# Side-chain chemistry at a minibinder interface with a plant fibrillin domain

The site on this target, a plastid lipid-associated protein/fibrillin conserved domain-containing protein from Magnoliopsida, posed a problem of mixed chemistry. Aromatic and aliphatic side chains on its strands and a short helix lay beside loops rich in glycine, serine and charged residues. A binder had to cover the nonpolar surface without stranding polar groups away from water.

Target sequence: MLRLCGFAMAATASASAASLSLRSSPFKLNPPKLNSVTLRFPHLNRRYNSAFRVVAASVSVSNPNVQTGPDDLVASILSKVVQTDGGVLLKEEEHKEVAEVAQELQKYCVSEPVKCPLIFGEWDVAYCSRPTSPGGGYRSAIGRLFFNTKQMVQVVEAPDIVRNKVSLSVLSFLDVEVSLQGKLKALDGEWIQVIFEAPELKVGSWQVQYGGQSEVKLRITYVDEKIRLGLGSRGSLFVFQRI

Starting sequence of the 94-residue minibinder: DDDDLSEEEREEYKKVEKELLKRFLEKFKEEFGPDFDFDGFNFDPDDPEDLEEFKKILKELFERHAEFMGFPEGGGDKYRLNEMKALLELFDKL

Modelled complex:
């Protein structure tokens, strides 16, 4: 009897505030002449402990012929999203395949996943279904030269703190980091709301806050010891992988 | 709000986009030197086509992360203007 299954997402994907970006173009650039690139979360391999919810309610949807348990589906979705630059490298058909596995995994989700302690931890954003264009995100070598997302991480700390961070390389040498902190509020057993304070932009040793307060709503559709699946209120599918 | 910019902010937005591109290219040339060839392409902030390509890159970049970072849905022009100005401010310190 399995109560838990996992999520994942790549730490690379689309940009956000401050001209955040995708993975760099490595060739023709030969970028590392000056500043070394440094990851803010060097220990992405770490895991956090987790707890449980009622499993029976989440399992009832399996097709009677399904021989794959949630562990097989977790392995399948991870195999489709890891090393895809947060989904940027995937074609439309591959995005649909990820969505199909995510739908099957949802059938195994514990009841009221928002109340499940497994939502806490450090999460790598292994996949986001945006951008929506076929073949993934930036196809231009120029776009990838300007911005390369190195890492997207969400830390969920008990009882209600969320920290989002995107680390990227600008022009292949300039380290830029955008970070947000906010408060998590359960809207119901499946939906969370996070109210973020103004983001902080860091370039080198310099930093500034900008913009203002913001909001994200996410429906948690699956959670276990390895991964978490979320459906954003704007339609994006997120695959988070526990670090 | 989509495009909740005042007329003055719209003009500032265009100016800031171009200035940001100039600063990126200056930093790129400082780091790699004038001889560094990027697929034979020279990005020129005074070339309308190059500037338009840069604008597309910025917009796509912003839109990809907007949901994860909680940035405003559909009315992010004021937010993006504020963001670009913050980045320019930091470039002045580098």
């Amino acid at each position: 009897m399995l109560r838990l299954c996992g999520f994942a997402m790549a730490a690379t994907a689309s940009a956000s505030a401050a001209s955040l970006s995708l993975r760099s173009s490595p060739f023709k650039l030969n970028p590392p002449k000056l500043n070394s690139v440094t990851l803010r979360f060097p220990h992405l391999n770490r895991r956090y402990n987790s707890a449980f919810r009622v499993v029976a309610a989440s399992v009832s949807v399996s097709n009677p012929n399904v021989q794959t348990g949630p562990d097989d589906l977790v392995a399948s979705i991870l195999s489709k999203v890891v090393q895809t630059d947060g989904g940027v490298l995937l074609k439309e058909e591959e995005h649909k395949e990820v969505a199909e596995v995510a739908q099957e995994l949802q059938k195994y989700c514990v009841s009221e996943p928002v109340k499940c302690p497994l939502i806490f931890g450090e999460w790598d954003v292994a996949y986001c279904s945006r951008p929506t264009s076929p073949g993934g995100g930036y196809r231009s070598a120029i776009g990838r030269l300007f911005f390369n997302t190195k890492q997207m991480v969400q830390v969920v700390e008990a009882p209600d703190i969320v920290r989002n961070k995107v680390s990227l390389s600008v022009l292949s040498f300039l380290d830029v980091e955008v970070s947000l902190q906010g408060k998590l509020k359960a809207l119901d057993g499946e939906w969370i709301q996070v109210i973020f304070e103004a983001p902080e932009l860091k370039v080198g040793s310099w930093q500034v806050q900008y913009g203002g307060q913001s909001e994200v709503k996410l429906r948690i559709t699956y959670v276990d010891e390895k991964i978490r699946l979320g459906l954003g209120s704007r339609g994006s599918l997120f695959v988070f992988q526990r670090i | 709000d989509d495009d909740d910019l005042s007329e003055e902010e719209r003009e500032e937005y265009k100016k800031v986009e171009k200035e940001l591109l100039k600063r990126f290219l200056e930093k790129f040339k400082e780091e790699f030197g004038p001889d560094f060839d990027f697929d034979g392409f020279n990005f020129d902030p005074d070339d309308p086509e190059d500037l338009e390509e840069f604008k597309k890159i910025l917009k796509e970049l912003f839109e990809r992360h907007a949901e994860f970072m909680g940035f405003p849905e559909g009315g992010g022009d004021k937010y993006r203007l504020n963001e670009m100005k913050a980045l320019l401010e930091l470039f002045d310190k580098l």

All structures and binding effects here were computed, not measured, and may be mistaken. Each mutant was made from and compared with the baseline, the best design up to that point. Substitutions always refer to the binder.

## Helix 2, the following loop and helix 3

F68R+F91I sent computed binding sharply down. In the baseline, F68 on binder helix 2 lay against target V125, M152, Q154, N164, V166 and F238, while F91 on helix 3 touched target L174. The mutant could not be placed reliably on the target. Burying an arginine on that largely nonpolar strand surface was a plausible cause, although its effect could not be separated from that of F91I.

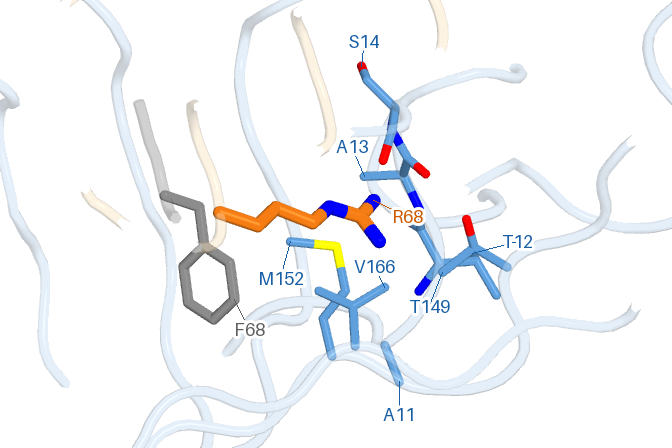
F68R laid onto the earlier design's pose, with the old side chain in gray, the new one in orange and target residues, including T149, M152 and V166, in blue. In every panel, a dashed line is a polar contact in that particular model; the text counts only contacts that most of the models share.

With F71S, the modelled interface deteriorated. F71, in the loop after helix 2, had hydrogen-bonded to target R234 through its backbone. Serine made no lasting contact, the binder shifted, and its E73 no longer rested against R234. Because serine has the same backbone groups, the ring may have helped indirectly, by shaping the loop.

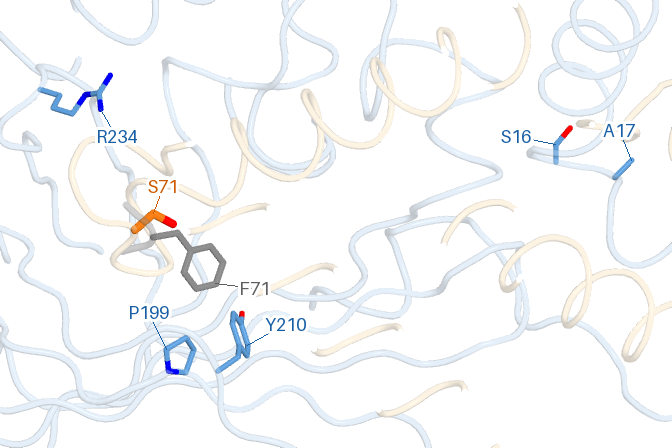
F71S, shown with target P199, Y210 and R234.

L20R+L90F caused a large deterioration of the modelled interface. L20 on helix 1 had no stable target contact, whereas L90 on helix 3 nestled among target L201, K202, V203, W206, Q207 and V208. No dependable arrangement of the complex emerged. A phenyl ring may have been too bulky for that site, or the arginine may have disturbed the binder's own fold.

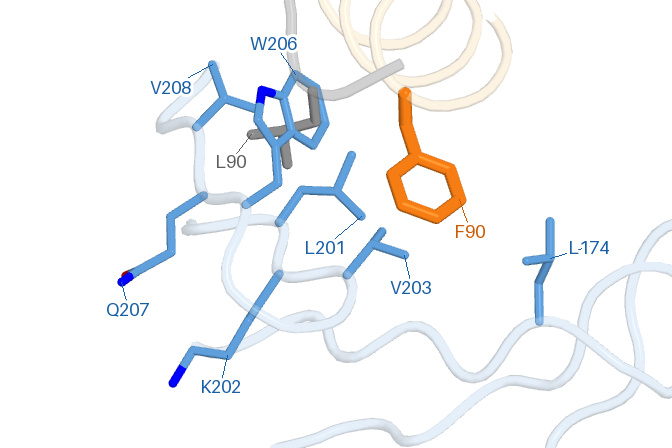
L90F among target L201, V203, W206 and V208.

Computed binding went down with K93I. Both side chains, near the end of helix 3, lay against target W206, but the binder moved, separating its L21 from target F146 and its Y79 from target P199 and Y210. New contacts with target L171 evidently did not compensate. The local contact alone did not explain the decline.

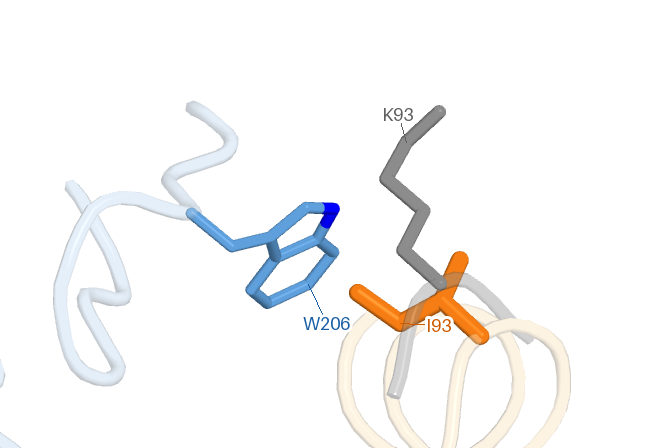
K93I beside target W206.

F62W+K93F left computed binding about level. Neither residue at binder position 62 engaged the target steadily, and F93 met target W206 as lysine had. In the shifted complex, binder L90 lost touch with target L201, Q207 and V208. Pairing aromatic rings at this edge thus brought no evident net gain, and the starting design remained the baseline.

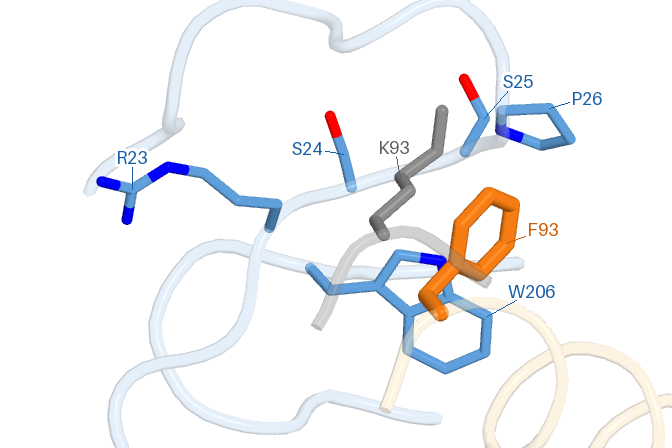
K93F with target W206 and the segment from R23 to P26.

## Helix 2 and the surface around target Y138 and F147

L61F improved the modelled interface. Leucine had contacted target Y138 and F147; phenylalanine kept both and also reached target L168, suggesting that the larger ring filled spare nonpolar space. As the binder adjusted, its E60 gained a hydrogen bond to target S133, and its Y79 another to the backbone of target Q213. This single substitution was carried into the new baseline.

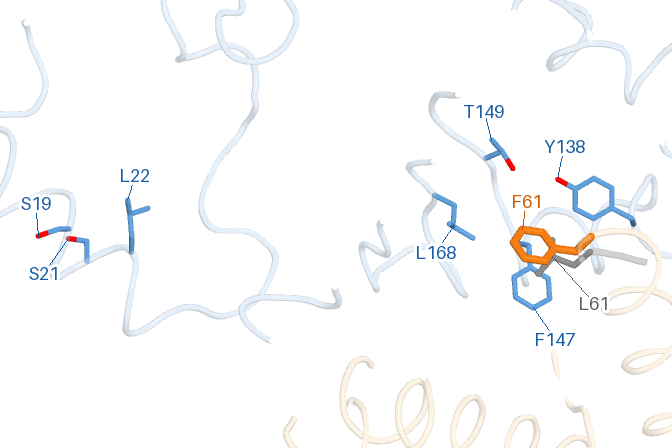
L61F with target Y138, F147, T149 and L168.

With I57E+F71L, computed binding went down steeply. I57 on helix 2 had covered target G137, Y138, I142, G143, F146 and F147. Glutamate formed a hydrogen bond to target S140 but gave up G137, Y138 and F146, and its charge probably suited this oily patch poorly. Binder L71 also lost the backbone hydrogen bond to target R234, so either substitution could have contributed.

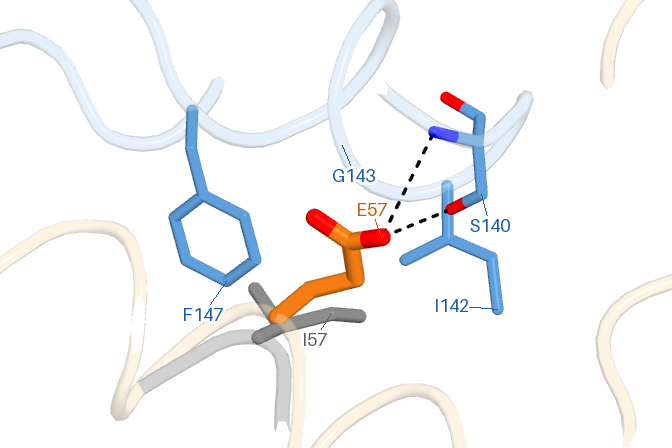
I57E, with the old binder laid onto the new pose, near target S140, I142, G143 and F147.

The modelled interface deteriorated greatly with I57Q+E73K. Glutamine retained only target G143 and F147, while K73 merely grazed target R234, replacing an acidic neighbor of that arginine with a like charge. Both polar replacements at position 57 therefore shed nonpolar contacts, consistent with a need for a hydrophobic side chain, although neither was tested alone.

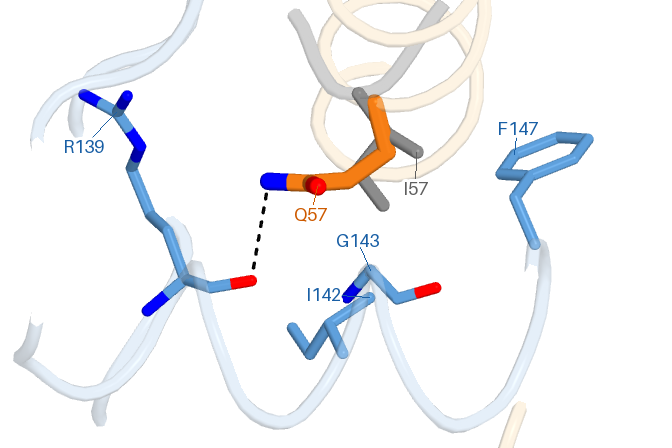
I57Q, with the old binder laid onto the new pose, near target R139, I142, G143 and F147.

Computed binding went up with F24L+R64Y. On helix 1, L24 kept target F146, F147 and L171 but lost V170. On helix 2, tyrosine gave up the arginine's salt bridge to target D85, hydrogen-bonded to the backbone of target G86 and extended to C128 and M152. This broader coverage may have outweighed the lost charge pair, but the contributions were not separated. Both substitutions entered the baseline.

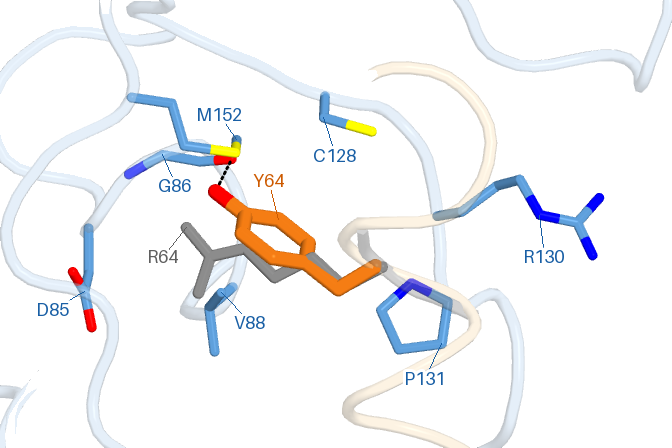
R64Y with target D85, G86, V88, C128, P131 and M152.

## Helices 2 and 3 along the target's strands and loops

H65T+L90A drove computed binding far down. H65 had hydrogen-bonded to target T149 and rested on M152 and V166, whereas the shorter threonine held no persistent contact. Alanine at binder position 90 reached only target V203 and W206. Shortening both side chains probably left gaps under both helices.

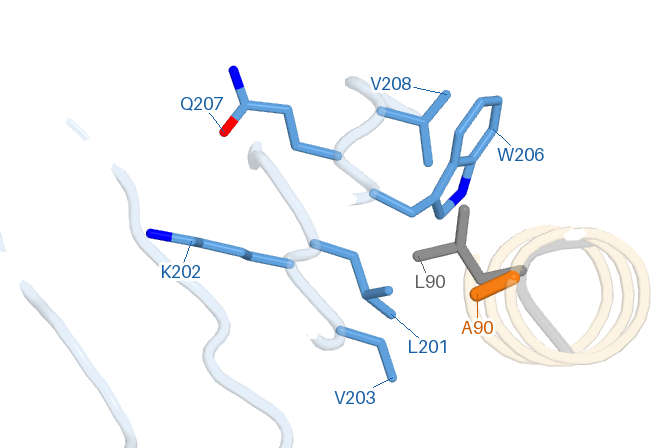
L90A facing target L201, V203, W206 and V208.

With F54Y+Y64R+E83F+F91L, the modelled interface improved. F83 on helix 3 lost the glutamate's hydrogen bond to target Y210 but stayed against that ring and added target V178, plausibly a better match to a nonpolar surface. The restored R64 hydrogen-bonded to the backbone of target G86, C128 and R130. Binder Y54 kept target F146 but not F147, and binder L91 only brushed target L174. The binder also shifted, and no one substitution could be credited. All four were carried forward.

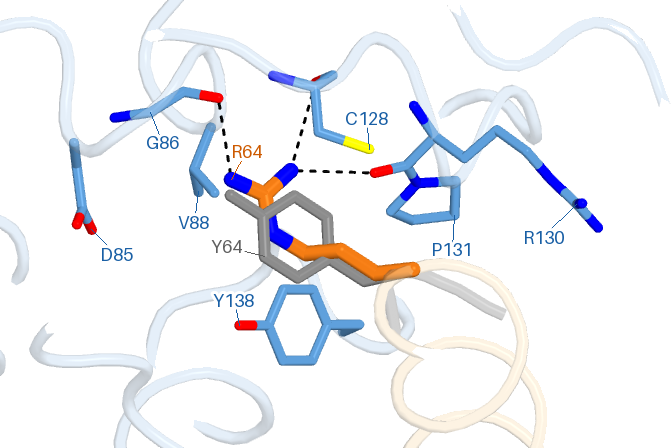
Y64R with target G86, C128, R130, P131 and Y138.

G40D+L90I made little difference to computed binding. Binder loop residue D40 only skimmed target L2 and L4. Isoleucine at position 90 lost target K202 and Q207 but preserved the hydrophobic partners L201, V203, W206 and V208, suggesting that an aliphatic side chain of leucine's size was sufficient. The baseline was retained.

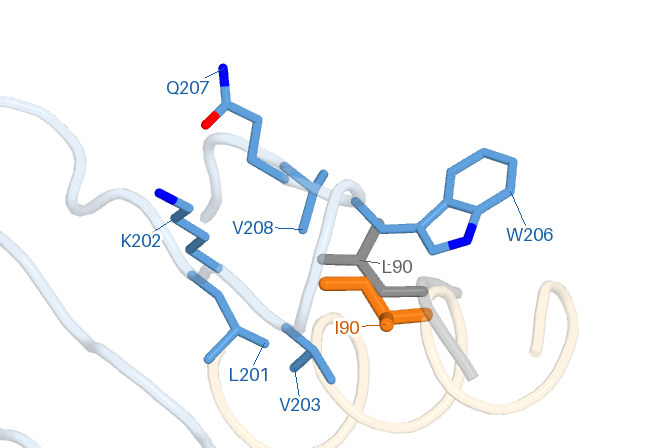
L90I against target L201, V203, W206 and V208.

After F68N, the modelled interface was about as good as before. Asparagine kept the backbone hydrogen bond to target N164 but none of the ring's extensive packing, including that with target V125, M152, V166 and F238. New contacts, such as binder M69 with target V166, may have compensated, but did not fully explain the tolerance. The result suggested that the decline with F68R+F91I reflected something beyond loss of the ring. F68 stayed in the baseline.

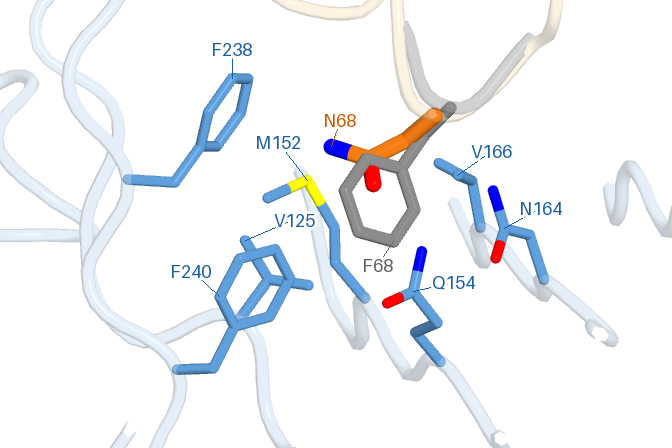
F68N with target V125, M152, Q154, N164, V166, F238 and F240.

## The binder's loops and flanking helices

Computed binding held roughly steady with F71Y+E89W. In this baseline, binder F71 and E89 had only marginal contact with target V216 and V208, respectively. Y71 made a backbone hydrogen bond to target R234 and W89 settled against V208, while contacts elsewhere were both gained and lost. With no net advantage, neither substitution was kept.

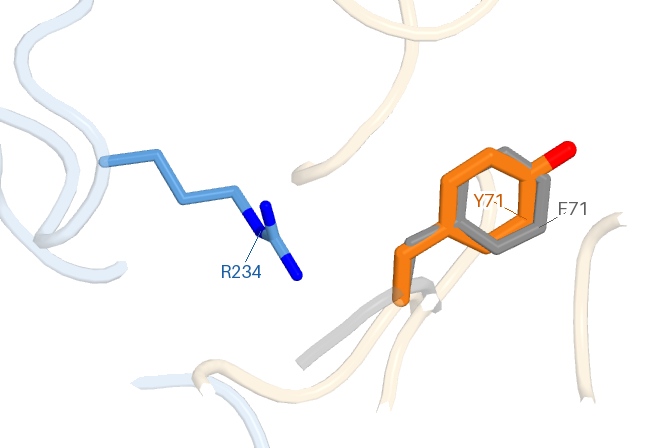
F71Y beside target R234.

F38P+D39E neither improved nor weakened the modelled interface appreciably. Position 38, in the loop after helix 1, had no sustained target contact with either side chain, and E39 made only glancing contact with target I142. This stretch appeared to contribute little directly, and the baseline stood.

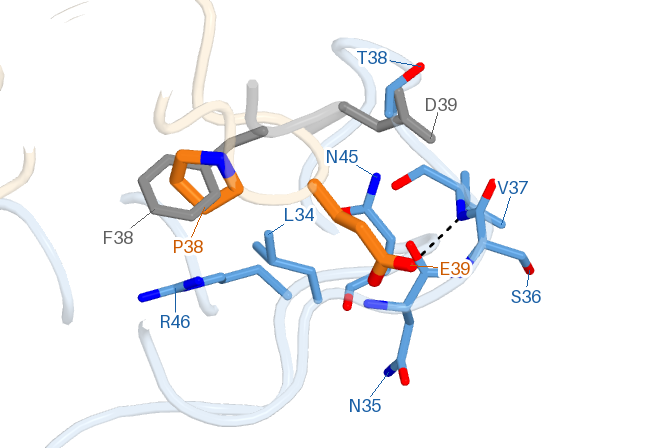
F38P+D39E, with the old binder laid onto the new pose, near target L34 to T38, N45 and R46.

For L24F+F38W, computed binding was essentially unchanged. L24 had touched target L171, whereas phenylalanine lay against target F147, V170 and L174; binder W38 found no steady partner. The wider coverage brought no evident benefit, perhaps because binder F83 lost target V178 at the same time. The mutant was not adopted.

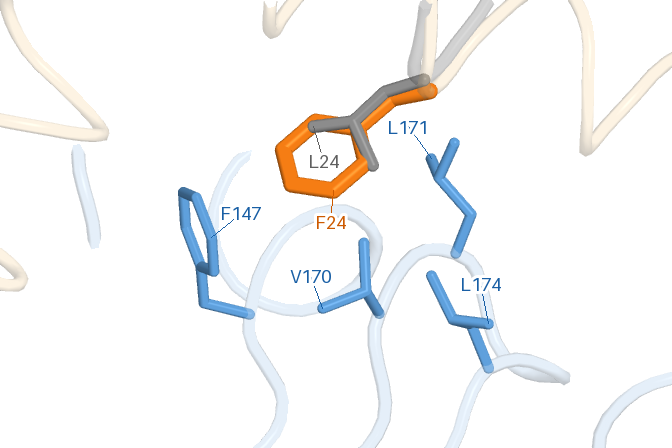
L24F with target F147, V170, L171 and L174.

N82W left the modelled interface much as it was. Asparagine on helix 3 had contacted target G211, and tryptophan added target Y210. Binder F83 and A86 already covered that tyrosine, so another ring may have had little left to bury. N82 was retained.

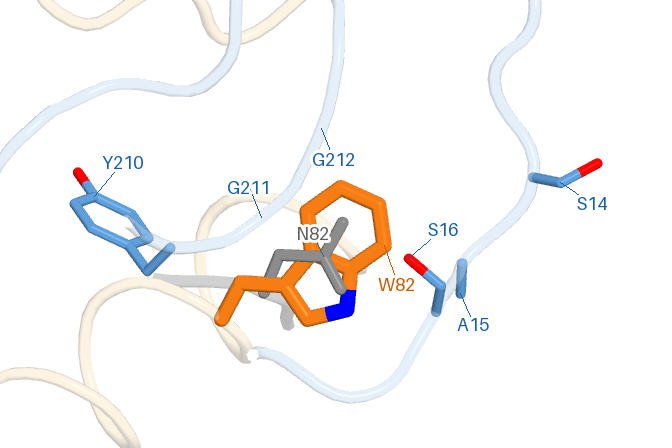
N82W near target Y210, G211 and G212.

## The complete interface

The best design overall was the baseline established by F54Y+Y64R+E83F+F91L. It differed from the start by F24L+F54Y+L61F+E83F+F91L, position 64 having returned to arginine. Its computed binding was far above that of the starting design, and its interface was predicted with confidence.

Final sequence: DDDDLSEEEREEYKKVEKELLKRLLEKFKEEFGPDFDFDGFNFDPDDPEDLEEYKKILKEFFERHAEFMGFPEGGGDKYRLNFMKALLELLDKL

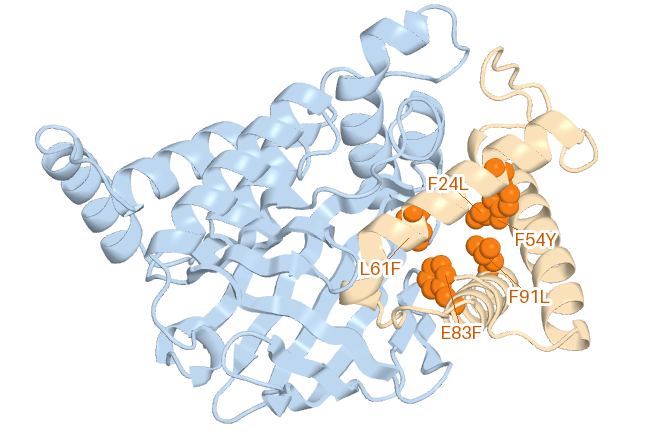
The whole final complex, with the target in pale blue, the binder in pale orange and the side chains that differ from the start as orange spheres.

The predictions favored a binder that covered two hydrophobic regions with side chains of suitable size. On helix 2, I57 lay over target I142, F146 and F147, and aromatic F61 spanned target Y138, F147 and L168; L61F was the only gain traceable to a single substitution. On helix 3, leucine or isoleucine at position 90 suited target L201, V203, W206 and V208, with F83 against target V178 and Y210 a plausible further aid.

Polar contacts completed the favored interface: binder E60 to target S133, binder H65 to target T149, and arginine or tyrosine at position 64 to the target's loop backbone. Position 71 was compatible with phenylalanine or tyrosine, position 68 with phenylalanine or asparagine, and position 24 with leucine or phenylalanine. Extra aromatic bulk at binder positions 38, 62, 82, 89 and 93 gave no predicted advantage.

The predictions disfavored serine at position 71 and isoleucine at 93, each tested alone. Less certainly, because the evidence came from paired substitutions, they also argued against polar residues at 57, threonine at 65, arginine at 68, lysine at 73 beside target R234, and side chains much smaller or bulkier than leucine at 90.